The target is TreP, from unclassified Twortvirinae, possibly a single domain of it: MKSKEFEERIKELGYEYNCDTQEIEDGIIVEYARTKEGQTLLCVTNSYEFDIDTAWGAFEGMELEKQDELFYLFYLYARTPIHERGLRINKKEVTNHEFSIDRD

The starting antibody Fv, numbered sequentially along each chain, with H: and L: marking its heavy and light residues and target residues left unprefixed, is: VH: EVQLVESGGGLVQPGGSLRLSCVASGFRFGYSNMNWVRQAPGKGLEWLSYISGWNGRIYYADSVKGRFTISRDNAKNSMYLQMNSLRAEDTAVYYCVRYLRGDSGGESKGALYSWGQGTLVTVSS VL: DIVMTQSPLSLPVTPGEPASISCRSSQSVYRFGLNFLDWYLQKPGQSPQLLIYLASNRASGVPDRFSGSGSGTDFTLKISRVEAEDVGVYYCMQSSRGFTFGQGTRLEIK

In silico complex, binder last:
Amino acid sequence: MKSKEFEERIKELGYEYNCDTQEIEDGIIVEYARTKEGQTLLCVTNSYEFDIDTAWGAFEGMELEKQDELFYLFYLYARTPIHERGLRINKKEVTNHEFSIDRD
Amino acid sequence: EVQLVESGGGLVQPGGSLRLSCVASGFRFGYSNMNWVRQAPGKGLEWLSYISGWNGRIYYADSVKGRFTISRDNAKNSMYLQMNSLRAEDTAVYYCVRYLRGDSGGESKGALYSWGQGTLVTVSS
Amino acid sequence: DIVMTQSPLSLPVTPGEPASISCRSSQSVYRFGLNFLDWYLQKPGQSPQLLIYLASNRASGVPDRFSGSGSGTDFTLKISRVEAEDVGVYYCMQSSRGFTFGQGTRLEIK
Repeated sequence: MKSKEFEERIKELGYEYNCDTQEIEDGIIVEYARTKEGQTLLCVTNSYEFDIDTAWGAFEGMELEKQDELFYLFYLYARTPIHERGLRINKKEVTNHEFSIDRD
Repeated sequence: EVQLVESGGGLVQPGGSLRLSCVASGFRFGYSNMNWVRQAPGKGLEWLSYISGWNGRIYYADSVKGRFTISRDNAKNSMYLQMNSLRAEDTAVYYCVRYLRGDSGGESKGALYSWGQGTLVTVSS
Repeated sequence: DIVMTQSPLSLPVTPGEPASISCRSSQSVYRFGLNFLDWYLQKPGQSPQLLIYLASNRASGVPDRFSGSGSGTDFTLKISRVEAEDVGVYYCMQSSRGFTFGQGTRLEIK
């Protein structure tokens, strides 16, 4: 599953998607599912495969069936090899203190 | 209501072994990251070990690496600490701890951190 | 490992006076757009209790005389007017990568 499809499926479940860098120099990208109010439910990184972070308080507060549904979507994405997710940091813009995340 | 209840503490001789248990309730245990923290008498808090909820990744403090083993049984809502080759320096109250992240994007409604009451381990001849 | 260093380690305070505790990390605790620096109070004979999370947010039920500030590597807990019930040991803790506690600051009434 590529990042653009992952975003689309998060939105179909009724959540917001965000994608941002955590460690620009190391190429670490974080992808989030959030409530409409901006609370983080889950995030996943490209640090290693299956790097899903479930430690968010808003995730624990979800209805159990919704919690499992969202987690399953994150699992399907996170089992995708990192280099096949279609994500990268544009290093040219990073060196100018402007960066972008390119998605296939 | 979140509850964490430690058990299995007691008196043990140096070089001995002991297994601590933590039983959790009031939250979805299988997604929760769990920790062991100890406090020696009159001393500060020392983090010992961490186990991830869903993927089972494990981390240890250098002071216990190779001697202590963390594990979990999600069907029993339980976490364990197997302590081997115990030393006098391991004498402490041992706490089971659940940590949750807050977020500035909205109001947090639940307890973000939960600590058990602790169980005392005494290592003495 | 991220090393957390508190100062002072002992803090005698006259009731009604302000108090300030410093916490410094060996590496930035900034992760996921947040500063994962928390403050705990352990009162005599009790388990530690959360005071401040994410550097500056008061936990539920914590009086507004407690405040936290700082970012990255340098953090401060302030008590605007110390009360007798504030006696105990204060710990900073980072939770950005694993957990690490500071050494603790023992607050005592003079």

All structures and binding effects here come from computational prediction, not from laboratory measurement.

## Mutant 1

Problem: Could you say whether H:Trp54Ile/H:Leu100Arg/L:Phe32Arg favours binding? H:Trp54 nestles among Phe50, Ile52, Phe71 and Tyr75 and hydrogen-bonds to the Ile52 backbone. H:Leu100 rests on Gly57 and Glu60, and L:Phe32 on Gln22, Val30, Cys43 and Trp56.

Solution: No, it is predicted to be strongly unfavourable, and the baseline stays. No reliable binding pose emerges. Stripping aromatic rings from two largely hydrophobic patches is a plausible cause, though the substitutions cannot be judged separately.

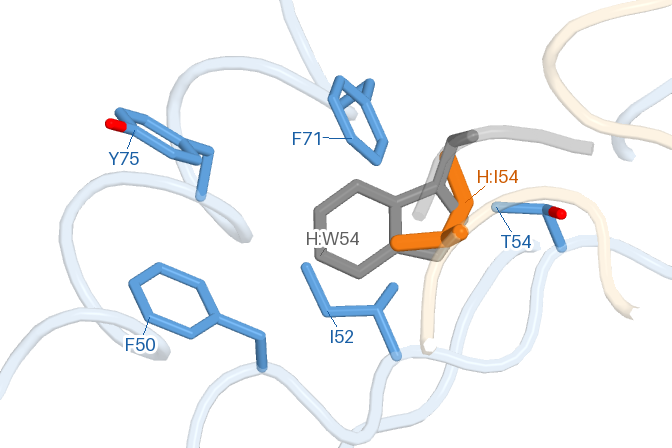
H:Trp54Ile is shown with the old side chain gray, the new one orange, and target Phe50, Ile52, Thr54, Phe71 and Tyr75 blue. In every panel, a dashed line is a polar contact in that particular model; only those that persist from model to model count as bonds in the text.

## Mutant 2

Problem: Would you rate H:Arg28Ile as positive, negative or null for affinity? This CDR-H1 arginine lies against Leu64, hydrogen-bonds to Gln67 and forms a salt bridge with Asp68.

Solution: Negative, most likely, with a large predicted loss. The antibody can no longer be placed with confidence. Isoleucine offers neither charge nor side-chain hydrogen bonds, which this helical stretch of the target seems to need.

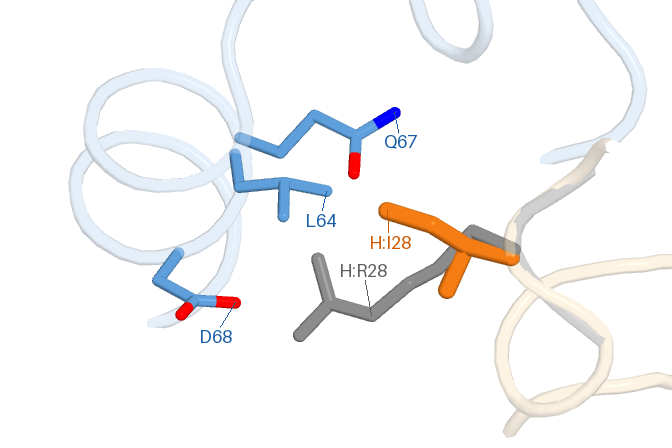
H:Arg28Ile is shown beside Leu64, Gln67 and Asp68.

## Mutant 3

Problem: Is H:Arg28Lys/H:Ser108Ile tolerated without loss of affinity? H:Arg28 engages Leu64, Gln67 and Asp68, while H:Ser108 in CDR-H3 has no consistent target partner.

Solution: No, predicted affinity is lost, and the pose is uncertain. Lysine keeps the positive charge, so arginine's reach and branched tip may matter, but this pair alone cannot clear the isoleucine.

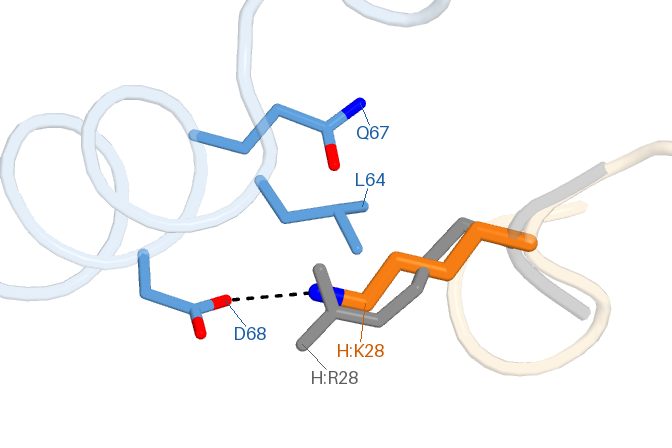
H:Arg28Lys is shown beside Leu64, Gln67 and Asp68.

## Mutant 4

Problem: Does H:Tyr31Leu/H:Arg101Tyr/L:Arg31His reduce affinity? H:Tyr31 contacts Thr54, Phe59, Gln67 and Phe71, hydrogen-bonding to Asp68 and, through its backbone, to Thr54. H:Arg101 pairs with Asp53, leans on Ala55 and Trp56, and bonds backbone to backbone with Ala55 and Gly57. L:Arg31 touches Gln22.

Solution: Yes, computed affinity falls sharply. There is no dependable pose to inspect, but leucine lacks the hydroxyl for Asp68 and tyrosine the charge for Asp53. Either could contribute.

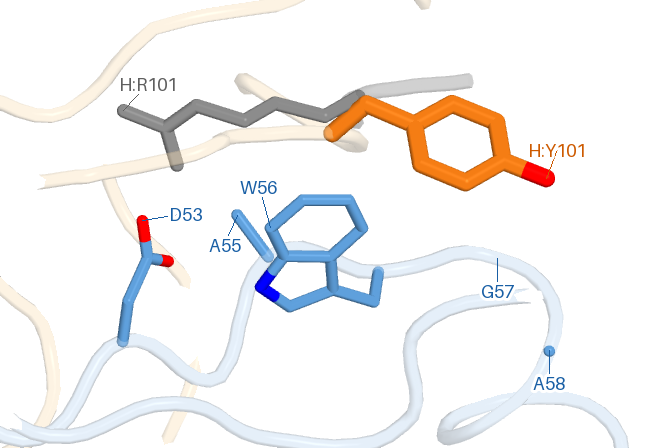
H:Arg101Tyr appears with Asp53, Ala55, Trp56, Gly57 and Ala58.

## Mutant 5

Problem: Is H:Trp54Tyr/H:Arg101Thr/L:Leu34Gly a favourable change? H:Trp54 occupies the patch around Phe50 and Phe71, H:Arg101 pairs with Asp53, and both H:Arg101 and L:Leu34 press against Trp56.

Solution: No, the prediction is very unfavourable, and the complex is poorly defined. The shorter residues may uncover Trp56, and threonine cannot form the salt bridge. The tyrosine's own effect is unknown.

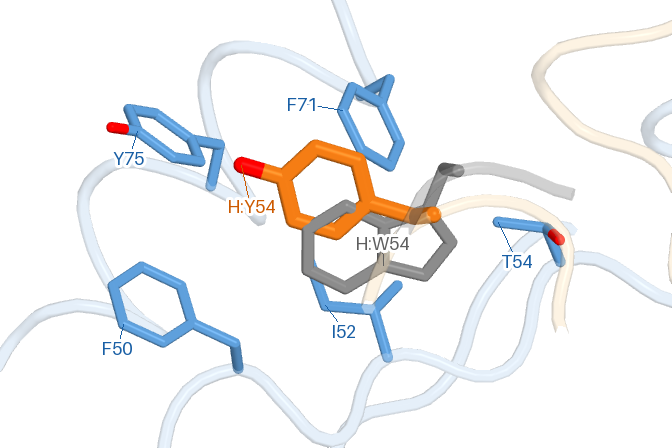
H:Trp54Tyr appears among Phe50, Ile52, Thr54, Phe71 and Tyr75.

## Mutant 6

Problem: Is H:Tyr31Val/L:Arg31Lys/L:Phe32Val positive, negative or null for affinity? H:Tyr31 reaches Phe59, Asp68 and Phe71. Both light-chain residues touch Gln22, and L:Phe32 also covers Val30, Cys43 and Trp56.

Solution: Negative, according to the prediction, which settles on no clear pose. Valine is hydrophobic but perhaps too small to replace a ring at one or both sites.

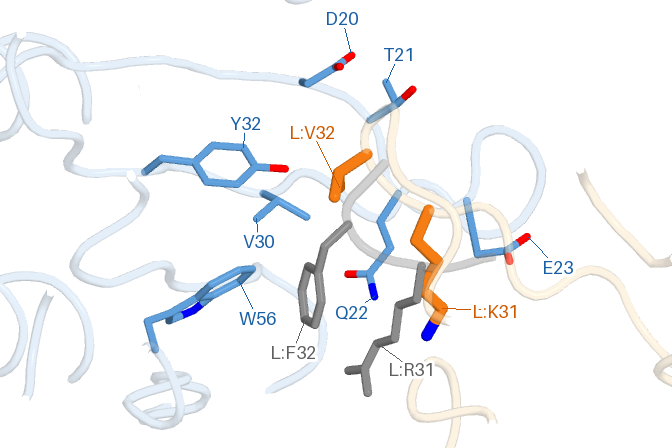
L:Arg31Lys/L:Phe32Val is drawn near Gln22, Glu23, Val30, Tyr32 and Trp56 of the target.

## Mutant 7

Problem: Can the binder take H:Arg98Tyr/L:Arg31Leu without losing affinity? H:Arg98 forms a salt bridge with Glu60, and L:Arg31 rests against Gln22.

Solution: No, modelled affinity drops, and the new contacts are unresolved. Both substitutions remove positive charge, and leaving Glu60 without its partner is a reasonable suspect.

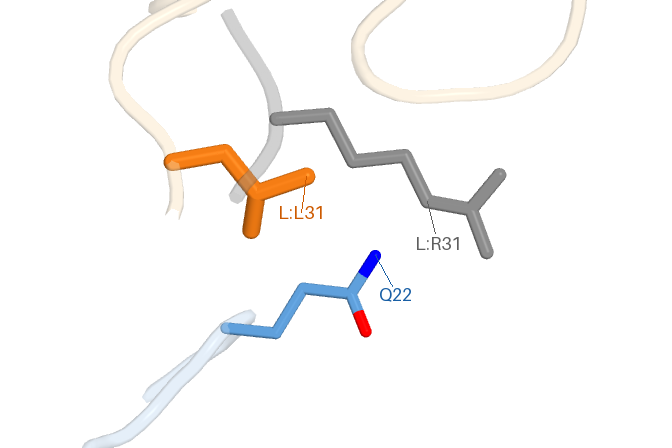
L:Arg31Leu is drawn next to Gln22.

## Mutant 8

Problem: Does H:Leu100Tyr/H:Asp103Leu/L:Leu34Val weaken binding? H:Leu100 lies over Gly57 and Glu60. H:Asp103 hydrogen-bonds to the backbone and side chain of Thr40 and, like L:Leu34, touches Trp56.

Solution: Yes, predicted binding is much weaker, so the starting design remains the baseline. With no trustworthy pose, we can only infer that losing the Thr40 bonds or adding bulk near Gly57 is costly.

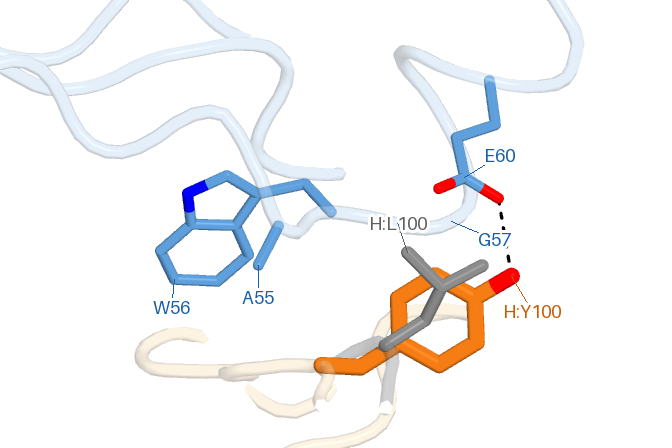
H:Leu100Tyr is shown with Ala55, Trp56, Gly57 and Glu60.

## Mutant 9

Problem: Could you say whether H:Arg98Lys/H:Leu100Ser favours binding? Both CDR-H3 residues meet Glu60, the arginine through a salt bridge and the leucine through packing that extends to Gly57.

Solution: Yes, it is predicted to be favourable, and it becomes the baseline. H:Lys98 keeps the salt bridge, and H:Ser100 adds a hydrogen bond to Glu60. A hydroxyl probably suits that carboxylate better than a hydrocarbon does, though neither substitution is tested alone.

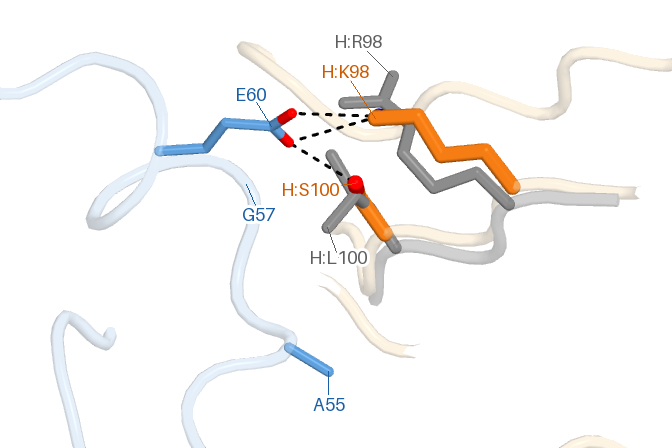
H:Arg98Lys/H:Leu100Ser is shown with Ala55, Gly57 and Glu60.

## Mutant 10

Problem: How would you rate H:Asn33Leu for affinity: positive, negative or null? This CDR-H1 asparagine only grazes Ala55.

Solution: Positive, most likely, with a large predicted gain, and the substitution joins the baseline. H:Leu33 packs against Ala55. Elsewhere, H:Tyr31 regains its packing with Thr54, and H:Asn55 acquires a hydrogen bond to the Phe50 backbone. A nonpolar partner presumably suits the alanine's methyl group and may help seat the neighbouring loops.

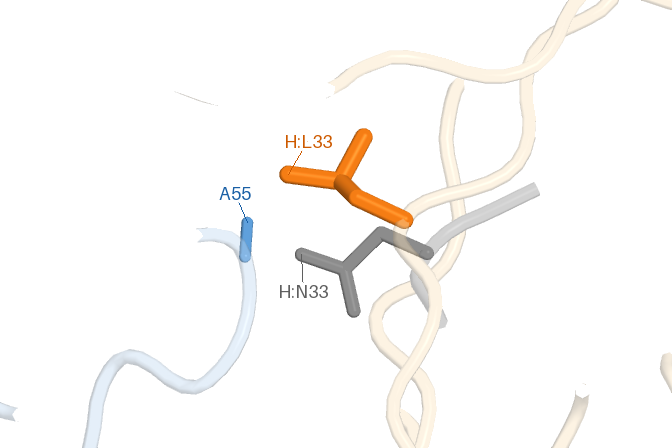
H:Asn33Leu appears beside Ala55.

## Mutant 11

Problem: Is H:Trp54Phe/H:Ala111Gly/L:Phe32Tyr tolerated without loss of affinity? H:Trp54 now contacts Phe50, Ile52, Thr54, Phe71 and Tyr75 and still bonds to the Ile52 backbone. H:Ala111 has no lasting contact. L:Phe32 meets the target's Gln22, Val30, Tyr32, Cys43 and Trp56.

Solution: Yes, and predicted affinity even improves, so all three carry forward. H:Phe54 retains the hydrophobic packing but gives up Thr54 and the hydrogen bond. L:Tyr32 keeps every partner except Gln22, H:Gly111 gains none, and the salt bridge from L:Arg97 to Glu23 disappears. These contacts do not explain the gain, but they suggest that the tryptophan's hydrogen bond is dispensable.

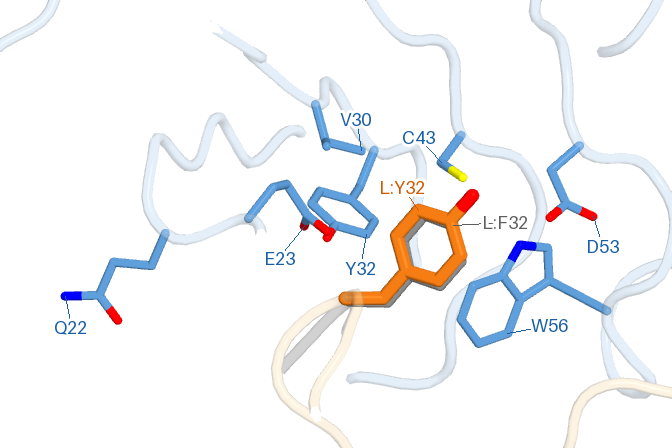
L:Phe32Tyr appears with target Gln22, Glu23, Val30, Tyr32, Cys43, Asp53 and Trp56.

## Mutant 12

Problem: Does H:Ser108Ile alone reduce affinity? In the current baseline, the serine sits against Gly57.

Solution: No, computed affinity seems steady, and the baseline keeps serine. Isoleucine reaches Gln39 and Ala58 as well as Gly57, but the extra packing apparently brings no net benefit.

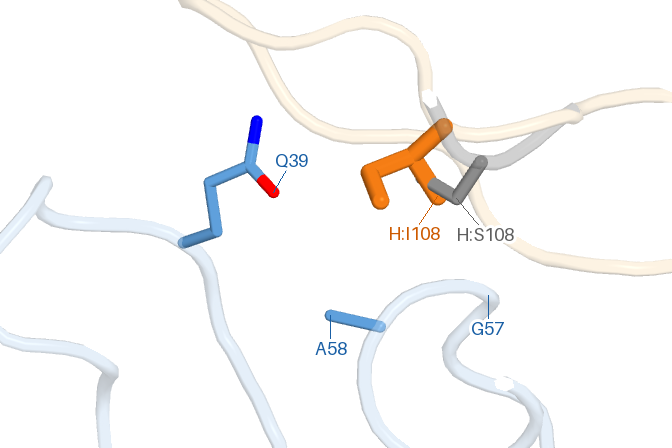
H:Ser108Ile is drawn with Gln39, Gly57 and Ala58.

## Mutant 13

Problem: Is H:Gly105Tyr/L:Ser28Val a favourable change? H:Gly105 just brushes Gln39, and L:Ser28 makes no regular contact with the target.

Solution: It is predicted to be neutral, neither favourable nor harmful, and is not kept. H:Tyr105 rests on Gly38, while L:Val28 finds no partner. Touching this target loop may bury too little surface to matter.

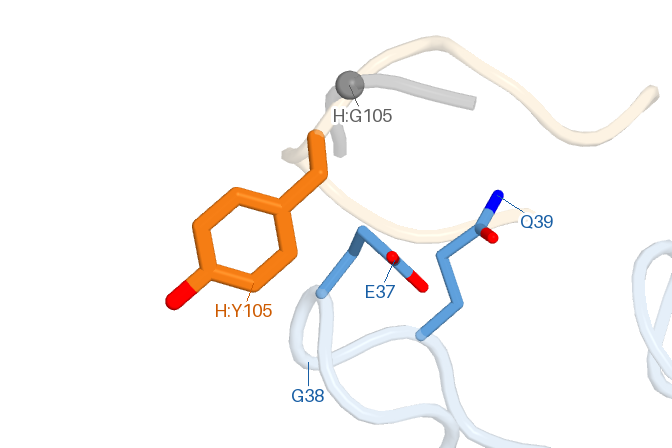
H:Gly105Tyr is drawn with Glu37, Gly38 and Gln39.

## Mutant 14

Problem: On the present baseline, is H:Arg28Lys/H:Ser108Ile positive, negative or null? H:Arg28 still engages Leu64, Gln67 and Asp68, and H:Ser108 touches Gly57.

Solution: Negative, with a large predicted loss of affinity. H:Lys28 only skims its three neighbours, without the hydrogen bond or salt bridge, while H:Ile108 packs as in mutant 12. Since the isoleucine alone is neutral, lysine is the likely cause. Charge seems insufficient here without arginine's length and hydrogen-bonding geometry.

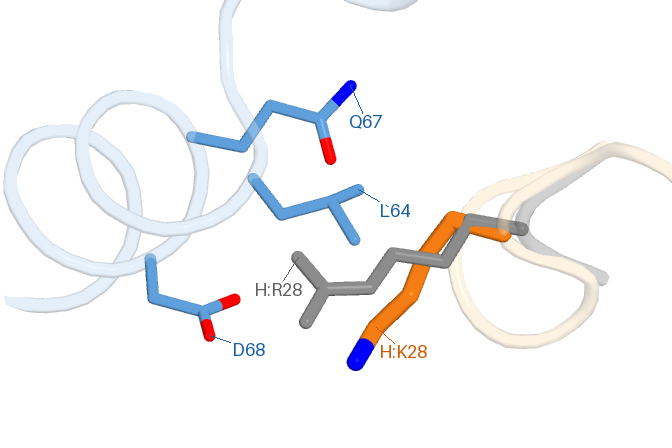
H:Arg28Lys is shown with Leu64, Gln67 and Asp68.

## Mutant 15

Problem: Is H:Leu33Tyr/H:Arg101Leu/L:Tyr32Pro tolerated? H:Leu33 touches Ala55. H:Arg101 pairs with Asp53 and runs along Ala55, Trp56 and Gly57. L:Tyr32 covers the target's Val30, Tyr32, Cys43 and Trp56.

Solution: No, much of the predicted affinity is lost. H:Tyr33 still meets Ala55, as H:Tyr99 now does. H:Leu101 keeps the backbone bonds and the packing with Ala55 and Trp56 but loses Asp53, and L:Pro32 has no stable contact. The missing salt bridge and aromatic packing are likely contributors, in unknown proportions.

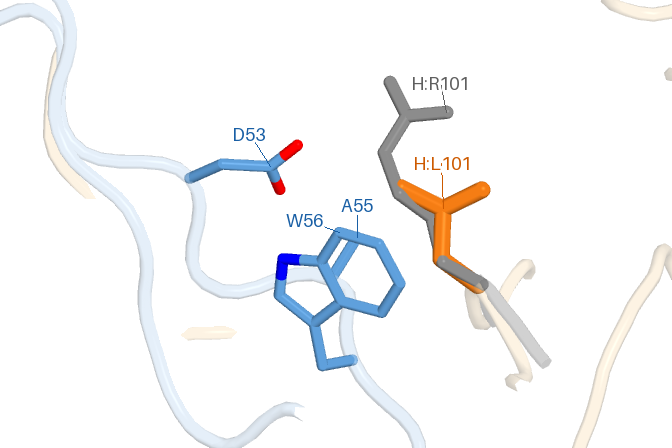
H:Arg101Leu appears beside Asp53, Ala55 and Trp56.

## Mutant 16

Problem: Does H:Gly105Tyr by itself reduce affinity? The glycine makes only glancing contact with Gln39.

Solution: No, predicted affinity holds about steady, and the baseline is unchanged. H:Tyr105 lies on Gly38 and bonds through its backbone to Gln39, while H:Tyr113 gains a hydrogen bond to Glu60. These bonds may do little more than replace bonds to water.

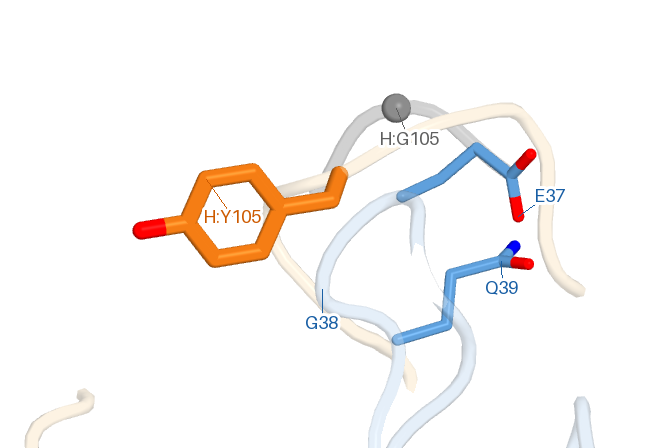
H:Gly105Tyr appears beside Glu37, Gly38 and Gln39.

## What the target wants

The best design is mutant 11, which carries H:Asn33Leu/H:Trp54Phe/H:Arg98Lys/H:Leu100Ser/H:Ala111Gly/L:Phe32Tyr. Its interface is confidently modelled, and it is predicted to bind far better than the start.

Its sequence is: VH: EVQLVESGGGLVQPGGSLRLSCVASGFRFGYSLMNWVRQAPGKGLEWLSYISGFNGRIYYADSVKGRFTISRDNAKNSMYLQMNSLRAEDTAVYYCVKYSRGDSGGESKGGLYSWGQGTLVTVSS VL: DIVMTQSPLSLPVTPGEPASISCRSSQSVYRYGLNFLDWYLQKPGQSPQLLIYLASNRASGVPDRFSGSGSGTDFTLKISRVEAEDVGVYYCMQSSRGFTFGQGTRLEIK

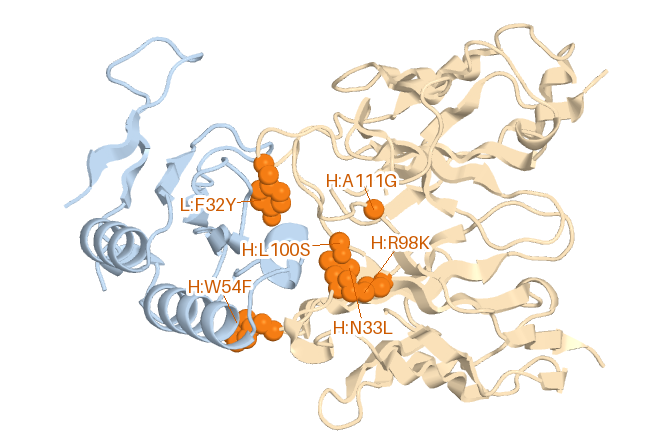
The whole final complex shows the target in pale blue, the binder in pale orange, and side chains that differ from the start as orange spheres.

The predictions most clearly favour arginine at H:28, reaching Gln67 and Asp68, and leucine at H:33, against Ala55. Evidence from combined substitutions supports aromatic rings at H:31 by Phe59 and Phe71, at H:54 among Phe50, Ile52, Phe71 and Tyr75, and at L:32, which shares Trp56 with L:Leu34. It also supports matched polar partners: H:Arg101 for Asp53, H:Lys98 and the small H:Ser100 for Glu60, and H:Asp103 for Thr40.

The predictions disfavour replacing H:Arg28, even with lysine, and they disfavour combinations that remove those rings or the positive charges facing Asp53 and Glu60. Larger side chains at H:105 and H:108 add contacts with no expected gain in affinity.